**Supplementary Note: Side-chain replacements in a nanobody against the zinc finger SWIM domain-containing protein of Candidatus Nitrososphaera gargensis**

The site considered here poses a mixed chemical problem. Greasy aromatic and aliphatic side chains lie close to acidic and basic ones, and stretches of exposed backbone offer further hydrogen-bonding partners. A binder must therefore cover hydrophobic surface while also satisfying charges and polar groups. The target was the zinc finger SWIM domain-containing protein of Candidatus Nitrososphaera gargensis, and the binder was a nanobody. All structures and outcomes below were computed by a prediction model, not measured, and may not reflect real binding.

Target sequence: MRNKRKISSQDLLGMLKRIDRAYGIVELNEKEPVILETDQKEKLYKVRSMKDKDRFYNVDTDIKTCTCPDFNFRFLKCKHIIAAEFASGAAT

Starting nanobody sequence: QVQLVESGGGSVQAGGSLRLSCAASGSTSNIHVTGWYRQAPGKQRELVAAINSAGRANYADFVKGRFTISRDNAKNTVYLQMNSLKPEDTAVYYCKANVLYYTGGNYLAAYWGQGTQVTVSS

Predicted structure:
Amino acid sequence: MRNKRKISSQDLLGMLKRIDRAYGIVELNEKEPVILETDQKEKLYKVRSMKDKDRFYNVDTDIKTCTCPDFNFRFLKCKHIIAAEFASGAAT
Amino acid sequence: QVQLVESGGGSVQAGGSLRLSCAASGSTSNIHVTGWYRQAPGKQRELVAAINSAGRANYADFVKGRFTISRDNAKNTVYLQMNSLKPEDTAVYYCKANVLYYTGGNYLAAYWGQGTQVTVSS
């Protein structure tokens, strides 16, 4: 769904980069558990930080939120939300 | 546990305004994000607006500046100010809160209110 405001080329590039990084997280999840479903009914997940292997961020794919710094600063989809959506099949 | 109670719904003519309230009680200190959803008969529930603990807000495209989400931390209440209402805004409005728990590792839990009816007549 496209809103009335024009999307800048900078916004689009940032979105594409996050999608690419999310794909990397999904690929890693095939080798080790970095995306964990924590509540199927409520669509809640944990997604591991790519910077800190001991840190997981909490993701809600229903309201499209994450506890990571990127989401909390921008309040827009981060790579962790996108990765959880891919893993769940919700992105289709 | 967190309980959410919506209020402020009702009937209004097109062009009118309503303010919805979502009052949270219980263990409210760790609410991460609160959002408003709406569901019209025969339609899927859709996100309207969300606000985090720092007060940053996000809106669905259809809002187009007509609605404002806000919070009053002293009252543990999130508001949805709805202006320039249209018949298409007729729906049951629900609030949802994500609560972050730190015990036994971090996890989110989701809590829902009962819903409040908004009816906009032409």

Residues were numbered sequentially along each chain, not by an antibody scheme. In the starting model, the nanobody's Val33, Leu47 and Ala50 covered the target's Ile63, Thr65 and Phe75 in various combinations. Lys96 formed salt bridges with the target's Asp60 and Asp62, while Trp112 hydrogen-bonded to its Glu42. CDR3 residues Leu100 and Leu108 lay against the target's Thr67 and its Leu44 and Asn58, respectively. Each mutant was compared with the parent sequence, meaning the best design so far.

1. Entry for L100T; relative to the parent sequence, binding was predicted to deteriorate. The parent was retained. Leu100, in CDR3, had packed against the target's Thr67. With threonine the model gave no reliable placement for the side chain, so its new contacts are unknown. The replacement is smaller and more polar, and lost hydrophobic cover is a plausible reason.

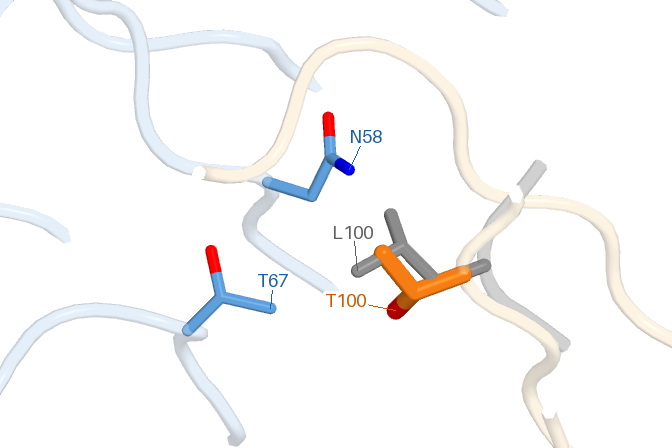
Close-up of L100T with the target's Asn58 and Thr67; the old side chain is gray, the new one orange and the target's residues blue. Here and below, any dashes link polar atoms that lie close in one sampled model; the text counts only contacts that most of the models share.

2. Assessed V33F; the mutant was predicted to underperform the parent sequence by a wide margin, and the parent was kept. Val33, in CDR1, had rested on the target's Thr65 and Phe75. Phenylalanine could not be positioned with confidence. Although aromatic surface might seem suited to a site containing Phe75, the much larger ring was probably too bulky for this position.

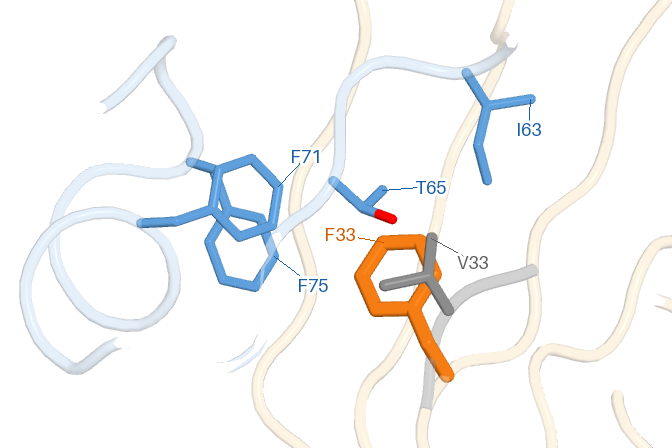
Close-up of V33F with the target's Ile63, Thr65, Phe71 and Phe75.

3. A57L was evaluated for its effect on binding to the target, and the predicted call was unfavorable. The parent sequence stood. Ala57, in CDR2, had made only slight contact with the target's Phe75. Leucine offered more hydrophobic surface, but its modelled position was uncertain. The added bulk may have been hard to accommodate, though the contacts cannot confirm this.

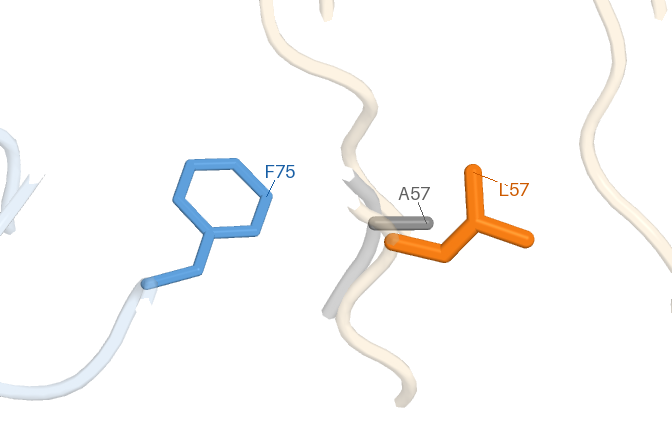
Close-up of A57L with the target's Phe75.

4. Entry for R56G and L108K together; relative to the parent sequence, binding was predicted to deteriorate greatly, and neither replacement was carried forward. Arg56, in CDR2, had hydrogen-bonded to the backbone of the target's Phe73 and packed on that residue. Leu108, in CDR3, had covered the target's Leu44 and Asn58. Neither new residue was placed reliably. Glycine has no side chain with which to replace arginine's contacts, and lysine puts a charge where a hydrophobic group had been. The two effects could not be separated.

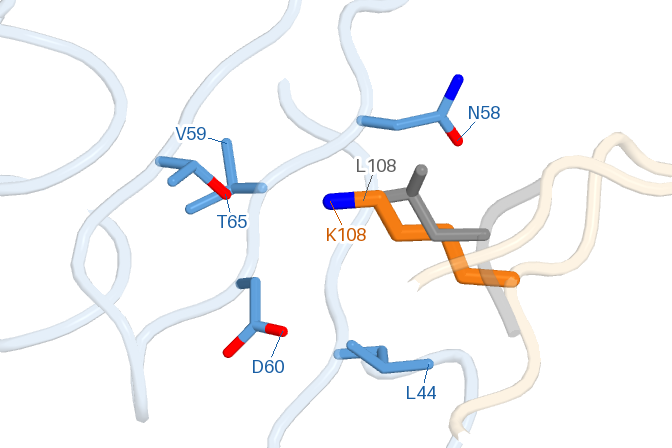
Close-up of L108K with the target's Leu44, Asn58, Val59, Asp60 and Thr65.

5. Assessed N58R; the mutant was predicted to outperform the parent sequence by a wide margin and became the new parent. Asn58, in CDR2, had hydrogen-bonded to the backbone of the target's Phe75 and packed on its ring. Arg58 kept the packing but directed its hydrogen bonds to the backbone of the target's Ile63 and Lys64. Some contacts elsewhere disappeared: Tyr37's hydrogen bond to the Ile63 backbone, Ala50's packing on Phe75 and Arg56's packing on Phe73. Arginine's longer side chain, with its several hydrogen-bonding groups, probably more than compensated.

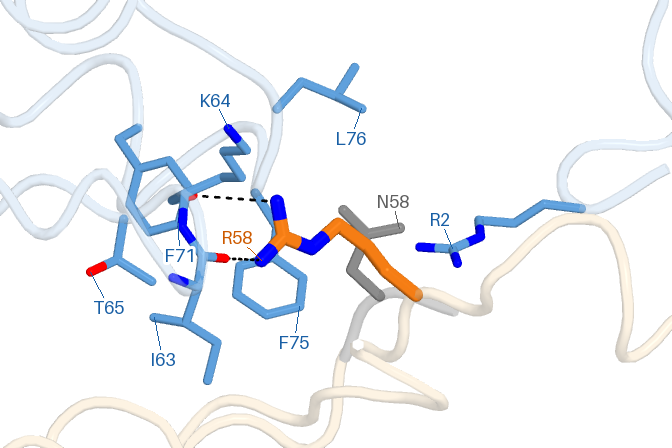
Close-up of N58R with the target's Arg2, Ile63, Lys64, Thr65, Phe71, Phe75 and Leu76.

6. V33I and A57S were evaluated together for their effect on binding to the target, and the predicted call was unfavorable. The parent sequence, now carrying Arg58, was retained. Ile33 kept Val33's contacts with the target's Thr65 and Phe75 and added Ile63. Ser57, like Ala57, touched Phe75 only lightly. The contact list therefore does not explain the decline, nor does the pair show which replacement was responsible.

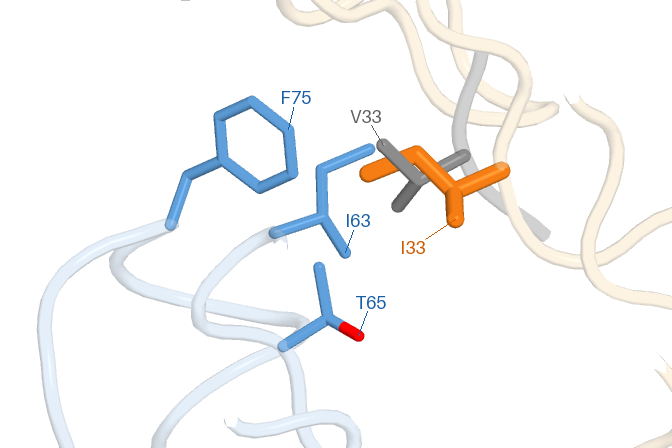
Close-up of V33I with the target's Ile63, Thr65 and Phe75.

7. Entry for N52G and Y107H together; relative to the parent sequence, binding was predicted to improve, and both replacements were carried forward. In CDR2, Asn52 had packed on the target's Phe75, whereas Gly52 made only slight contact with it. In CDR3, Tyr107 and His107 alike met the target's Lys46 and Asn58 only at the margins. No gained contact accounts for the improvement, and the credit cannot be divided between the two.

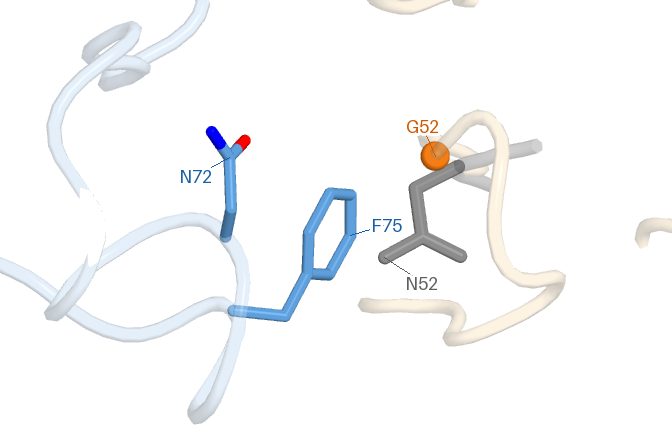
Close-up of N52G with the target's Asn72 and Phe75.

8. Assessed Y59I with A109P; the mutant was predicted to underperform the parent sequence by a wide margin and was set aside. Tyr59, in CDR2, had brushed the target's Arg2, a contact that Ile59 did not hold. Ala109, in CDR3, had lightly touched the target's Leu44, and Pro109 packed on it more fully. However, the whole pose shifted. Tyr37 lost its hydrogen bond to and packing on the target's Asp62, and Ala50 lost Ile63. Proline's rigidity may have disturbed the loop, but the pair leaves this unresolved.

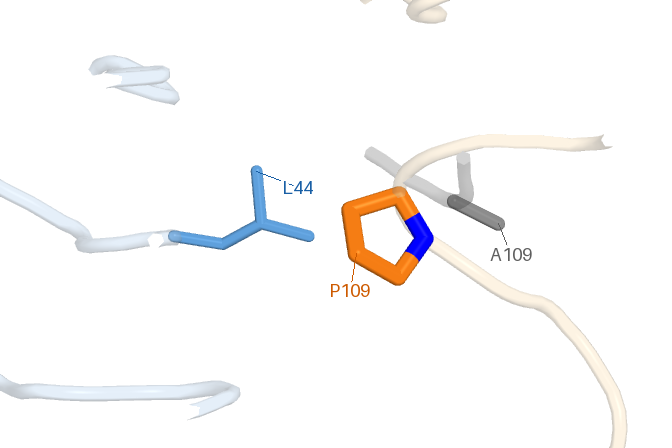
Close-up of A109P with the target's Leu44.

9. H32M and L108N were evaluated together for their effect on binding to the target, and the predicted call was strongly unfavorable. The parent sequence remained in place. His32, in CDR1, had packed on the target's Thr67 and Phe71 and hydrogen-bonded to its Asn72. Leu108 had packed on the target's Asn58. Neither replacement was modelled in a dependable position. Methionine is poorly suited to replacing histidine's hydrogen bond, and asparagine gives up leucine's hydrophobic character; either could have contributed.

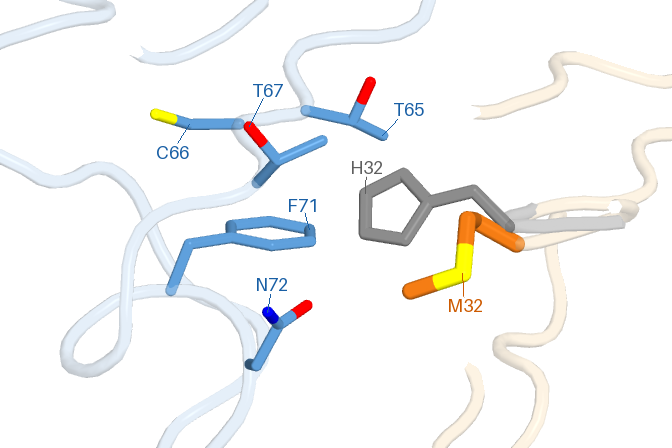
Close-up of H32M, with the mutant laid onto the earlier design's pose, showing the target's Thr65, Cys66, Thr67, Phe71 and Asn72.

10. Entry for V33L and I51L together; relative to the parent sequence, binding was predicted to deteriorate greatly, and the parent was retained. Leu33 preserved Val33's contacts with the target's Thr65 and Phe75 and reached Ile63 as well. In CDR2, Leu51 touched Phe75 as lightly as Ile51 had. Meanwhile, His32 lost its packing on the target's Phe71. The larger residue at position 33 may have displaced its neighbor, although I51L could also have contributed.

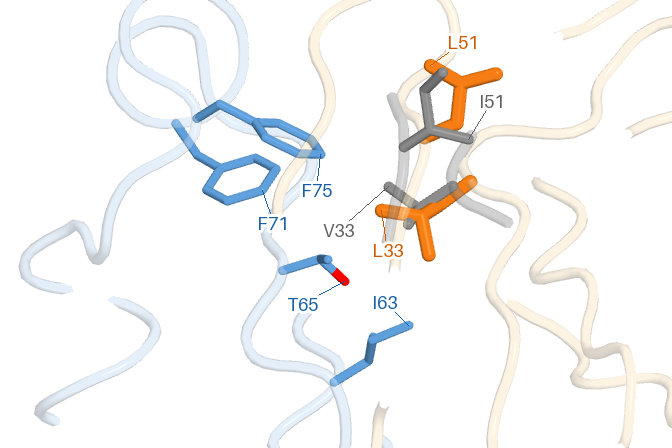
Close-up of V33L and I51L with the target's Ile63, Thr65, Phe71 and Phe75.

11. Assessed H107E; the mutant was predicted to underperform the parent sequence by a wide margin, so His107 was kept. His107 had made slight contact with the target's Lys46 and Asn58. Glu107 instead lay against the target's Lys77, and the binding pose shifted. Attraction between the new negative charge and that lysine may have favored the altered arrangement.

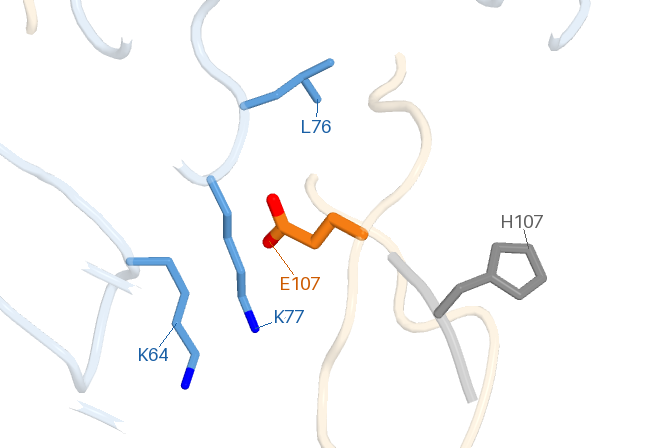
Close-up of H107E, with the earlier binder laid onto the new pose, showing the target's Lys64, Leu76 and Lys77.

12. R58G was evaluated for its effect on binding to the target, and the predicted call was strongly unfavorable. Arg58 stayed in the parent sequence. Its hydrogen bonds to the backbone of the target's Ile63 and Lys64 vanished, as did its packing on Phe75; Gly58 only grazed Met1 and Phe75. His32 also lost Phe71, and Val33 lost Phe75. Arg45 gained a salt bridge with the target's Asp62, which evidently did not compensate in the prediction. The likeliest reason is the absence of a side chain at position 58.

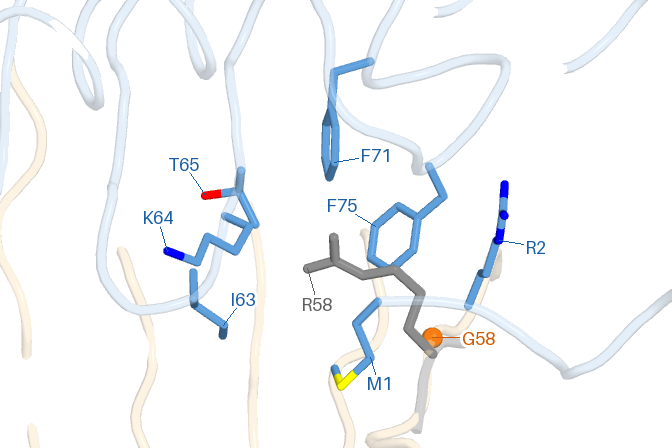
Close-up of R58G with the target's Met1, Arg2, Ile63, Lys64, Thr65, Phe71 and Phe75.

13. Entry for L108V; relative to the parent sequence, predicted binding persisted essentially unchanged, and Leu108 was retained. Leu108 had packed on the target's Asn58. Val108 kept that contact and added Leu44. Both side chains are hydrophobic, which may explain why the modest difference in size had little predicted effect.

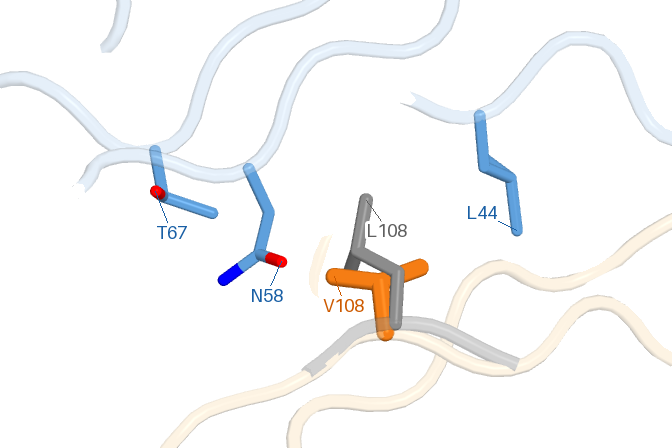
Close-up of L108V with the target's Leu44, Asn58 and Thr67.

14. Assessed G52N with R56G; the mutant was predicted to underperform the parent sequence by a wide margin, and neither replacement was adopted. Asn52 regained packing on the target's Phe75. Gly56, however, lost arginine's hydrogen bond to the Phe73 backbone and kept only slight contact with Phe75. Arg58 gained packing on Phe71, and Leu108 gained a backbone hydrogen bond to the target's Asn58, but His32 lost Phe71 and Val33 lost Phe75. Loss of the arginine side chain is a plausible cause, though G52N was not isolated.

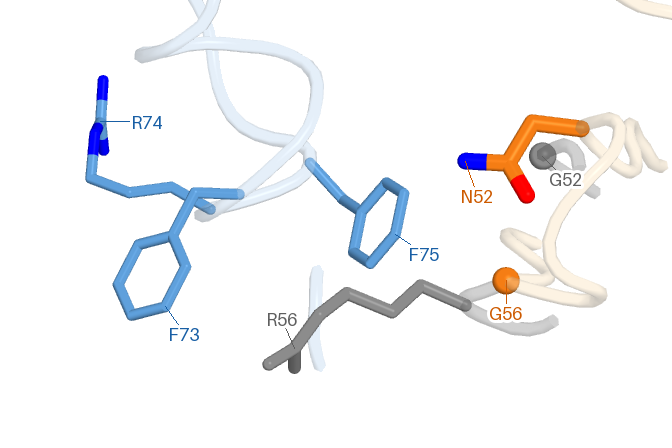
Close-up of R56G and G52N with the target's Phe73, Arg74 and Phe75.

15. V33L and L100A were evaluated together for their effect on binding to the target, and the predicted call was strongly unfavorable. The parent sequence was unchanged. Val33 had covered the target's Thr65 and Phe75, and Leu100 its Thr67. Neither new side chain was placed with confidence. Alanine offers less hydrophobic surface than leucine, while leucine is larger than valine; the separate contributions remain unknown.

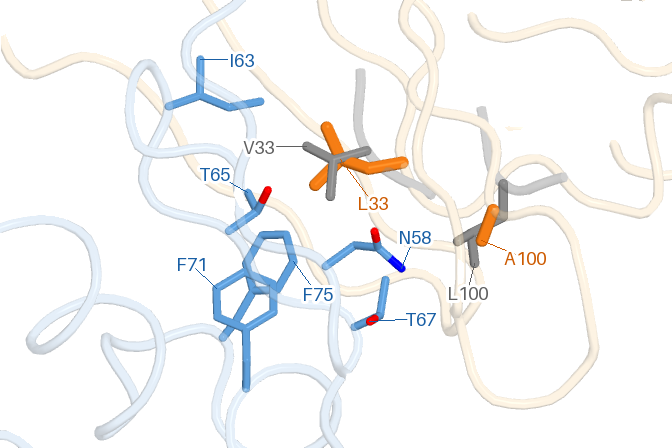
Close-up of V33L and L100A with the target's Asn58, Ile63, Thr65, Thr67, Phe71 and Phe75.

16. Entry for Y59F and L100V together; relative to the parent sequence, predicted binding was about the same, and neither replacement was carried forward. Phe59 lost Tyr59's slight contact with the target's Arg2. Val100 touched Asn58 and Thr67 only lightly, where Leu100 had packed on Thr67. Asn106 and Leu108 each gained a hydrogen bond to the target's Asn58, the latter through its backbone. These gains may have offset the weaker contacts, and valine at least preserved hydrophobic character at position 100.

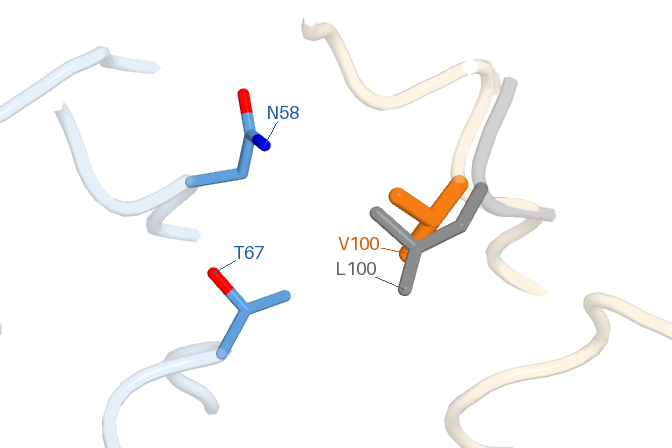
Close-up of L100V with the target's Asn58 and Thr67.

17. Assessed N98H; the mutant was predicted to underperform the parent sequence by a wide margin, and Asn98 was retained. This CDR3 residue had hydrogen-bonded to the target's Asp60. His98 kept that bond and added packing on the same aspartate, while Ala50 gained packing on Phe75. The listed contacts thus fail to explain the large decline. Histidine's greater size may have been a burden, but this remains a guess.

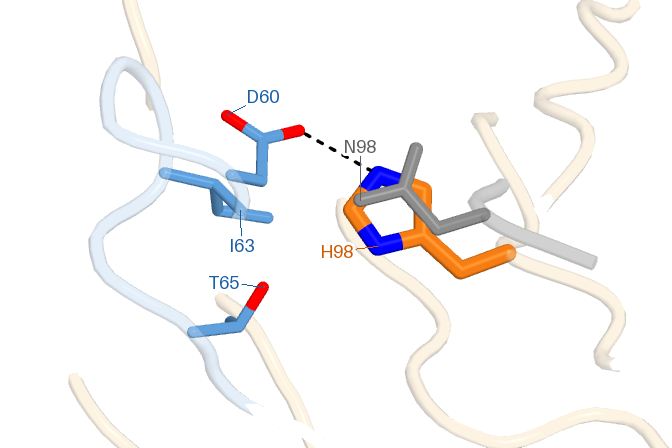
Close-up of N98H with the target's Asp60, Ile63 and Thr65.

18. L108Y was evaluated for its effect on binding to the target, and the predicted call was favorable. Tyr108 entered the parent sequence. Leu108 had packed only on the target's Asn58; tyrosine packed on Leu44, Asn58 and Thr67 and formed a hydrogen bond to Thr65. Its combination of a broad aromatic ring and a polar hydroxyl group probably suited this mixed surface.

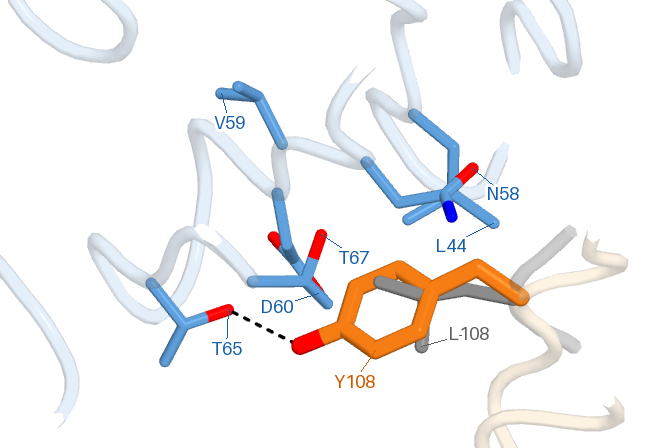
Close-up of L108Y with the target's Leu44, Asn58, Val59, Asp60, Thr65 and Thr67.

The best design overall was this last mutant, which combined N58R, N52G, Y107H and L108Y. It was predicted to bind far better than the starting nanobody.

Best nanobody sequence: QVQLVESGGGSVQAGGSLRLSCAASGSTSNIHVTGWYRQAPGKQRELVAAIGSAGRARYADFVKGRFTISRDNAKNTVYLQMNSLKPEDTAVYYCKANVLYYTGGNHYAAYWGQGTQVTVSS

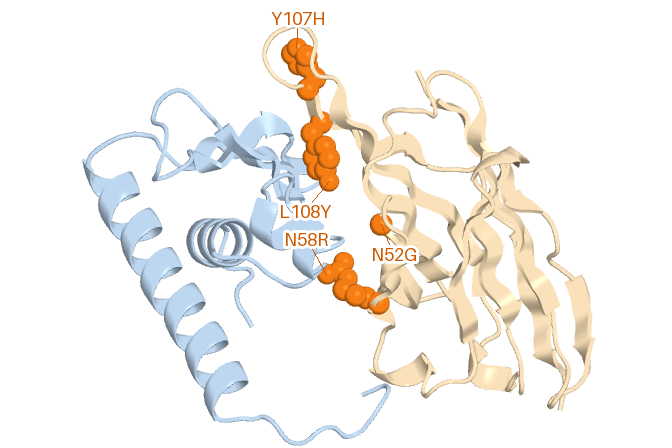
The whole final complex, with the target pale blue, the binder pale orange and the side chains that differ from the start shown as orange spheres.

Taken together, the predictions favor a binder that joins hydrophobic cover to well-placed polar groups. Position 58 gave the clearest lesson: a long arginine that reaches the backbone of the target's Ile63 and Lys64 while packing on Phe75 was strongly preferred to asparagine or glycine. At position 108, a hydrophobic side chain was tolerated, and tyrosine, which also hydrogen-bonds to Thr65, was preferred. Lysine and asparagine there appeared only in poorly ranked pairs.

Position 33 favored compact valine. Phenylalanine alone was predicted to be much worse, and isoleucine and leucine fared poorly in combinations, even where they gained contacts. At position 100, hydrophobic character near the target's Thr67 appeared useful: threonine was unfavorable, whereas valine was neutral alongside Y59F. Asn98 was best kept opposite Asp60, and Ala57 was better not enlarged to leucine.

Other lessons are less certain. Arg56, which bonds to the Phe73 backbone, and His32, which meets Thr67, Phe71 and Asn72, seem worth keeping, but their replacements were tested only in pairs. Gly52 and His107 arrived together, so their individual value is unknown, although glutamate at position 107 was clearly disfavored. Proline at position 109 also warrants caution. Lys96, facing Asp60 and Asp62, and Trp112, facing Glu42, offer plausible polar anchors, but neither was varied. More broadly, added contacts did not guarantee a better prediction; the fit of each side chain mattered as well.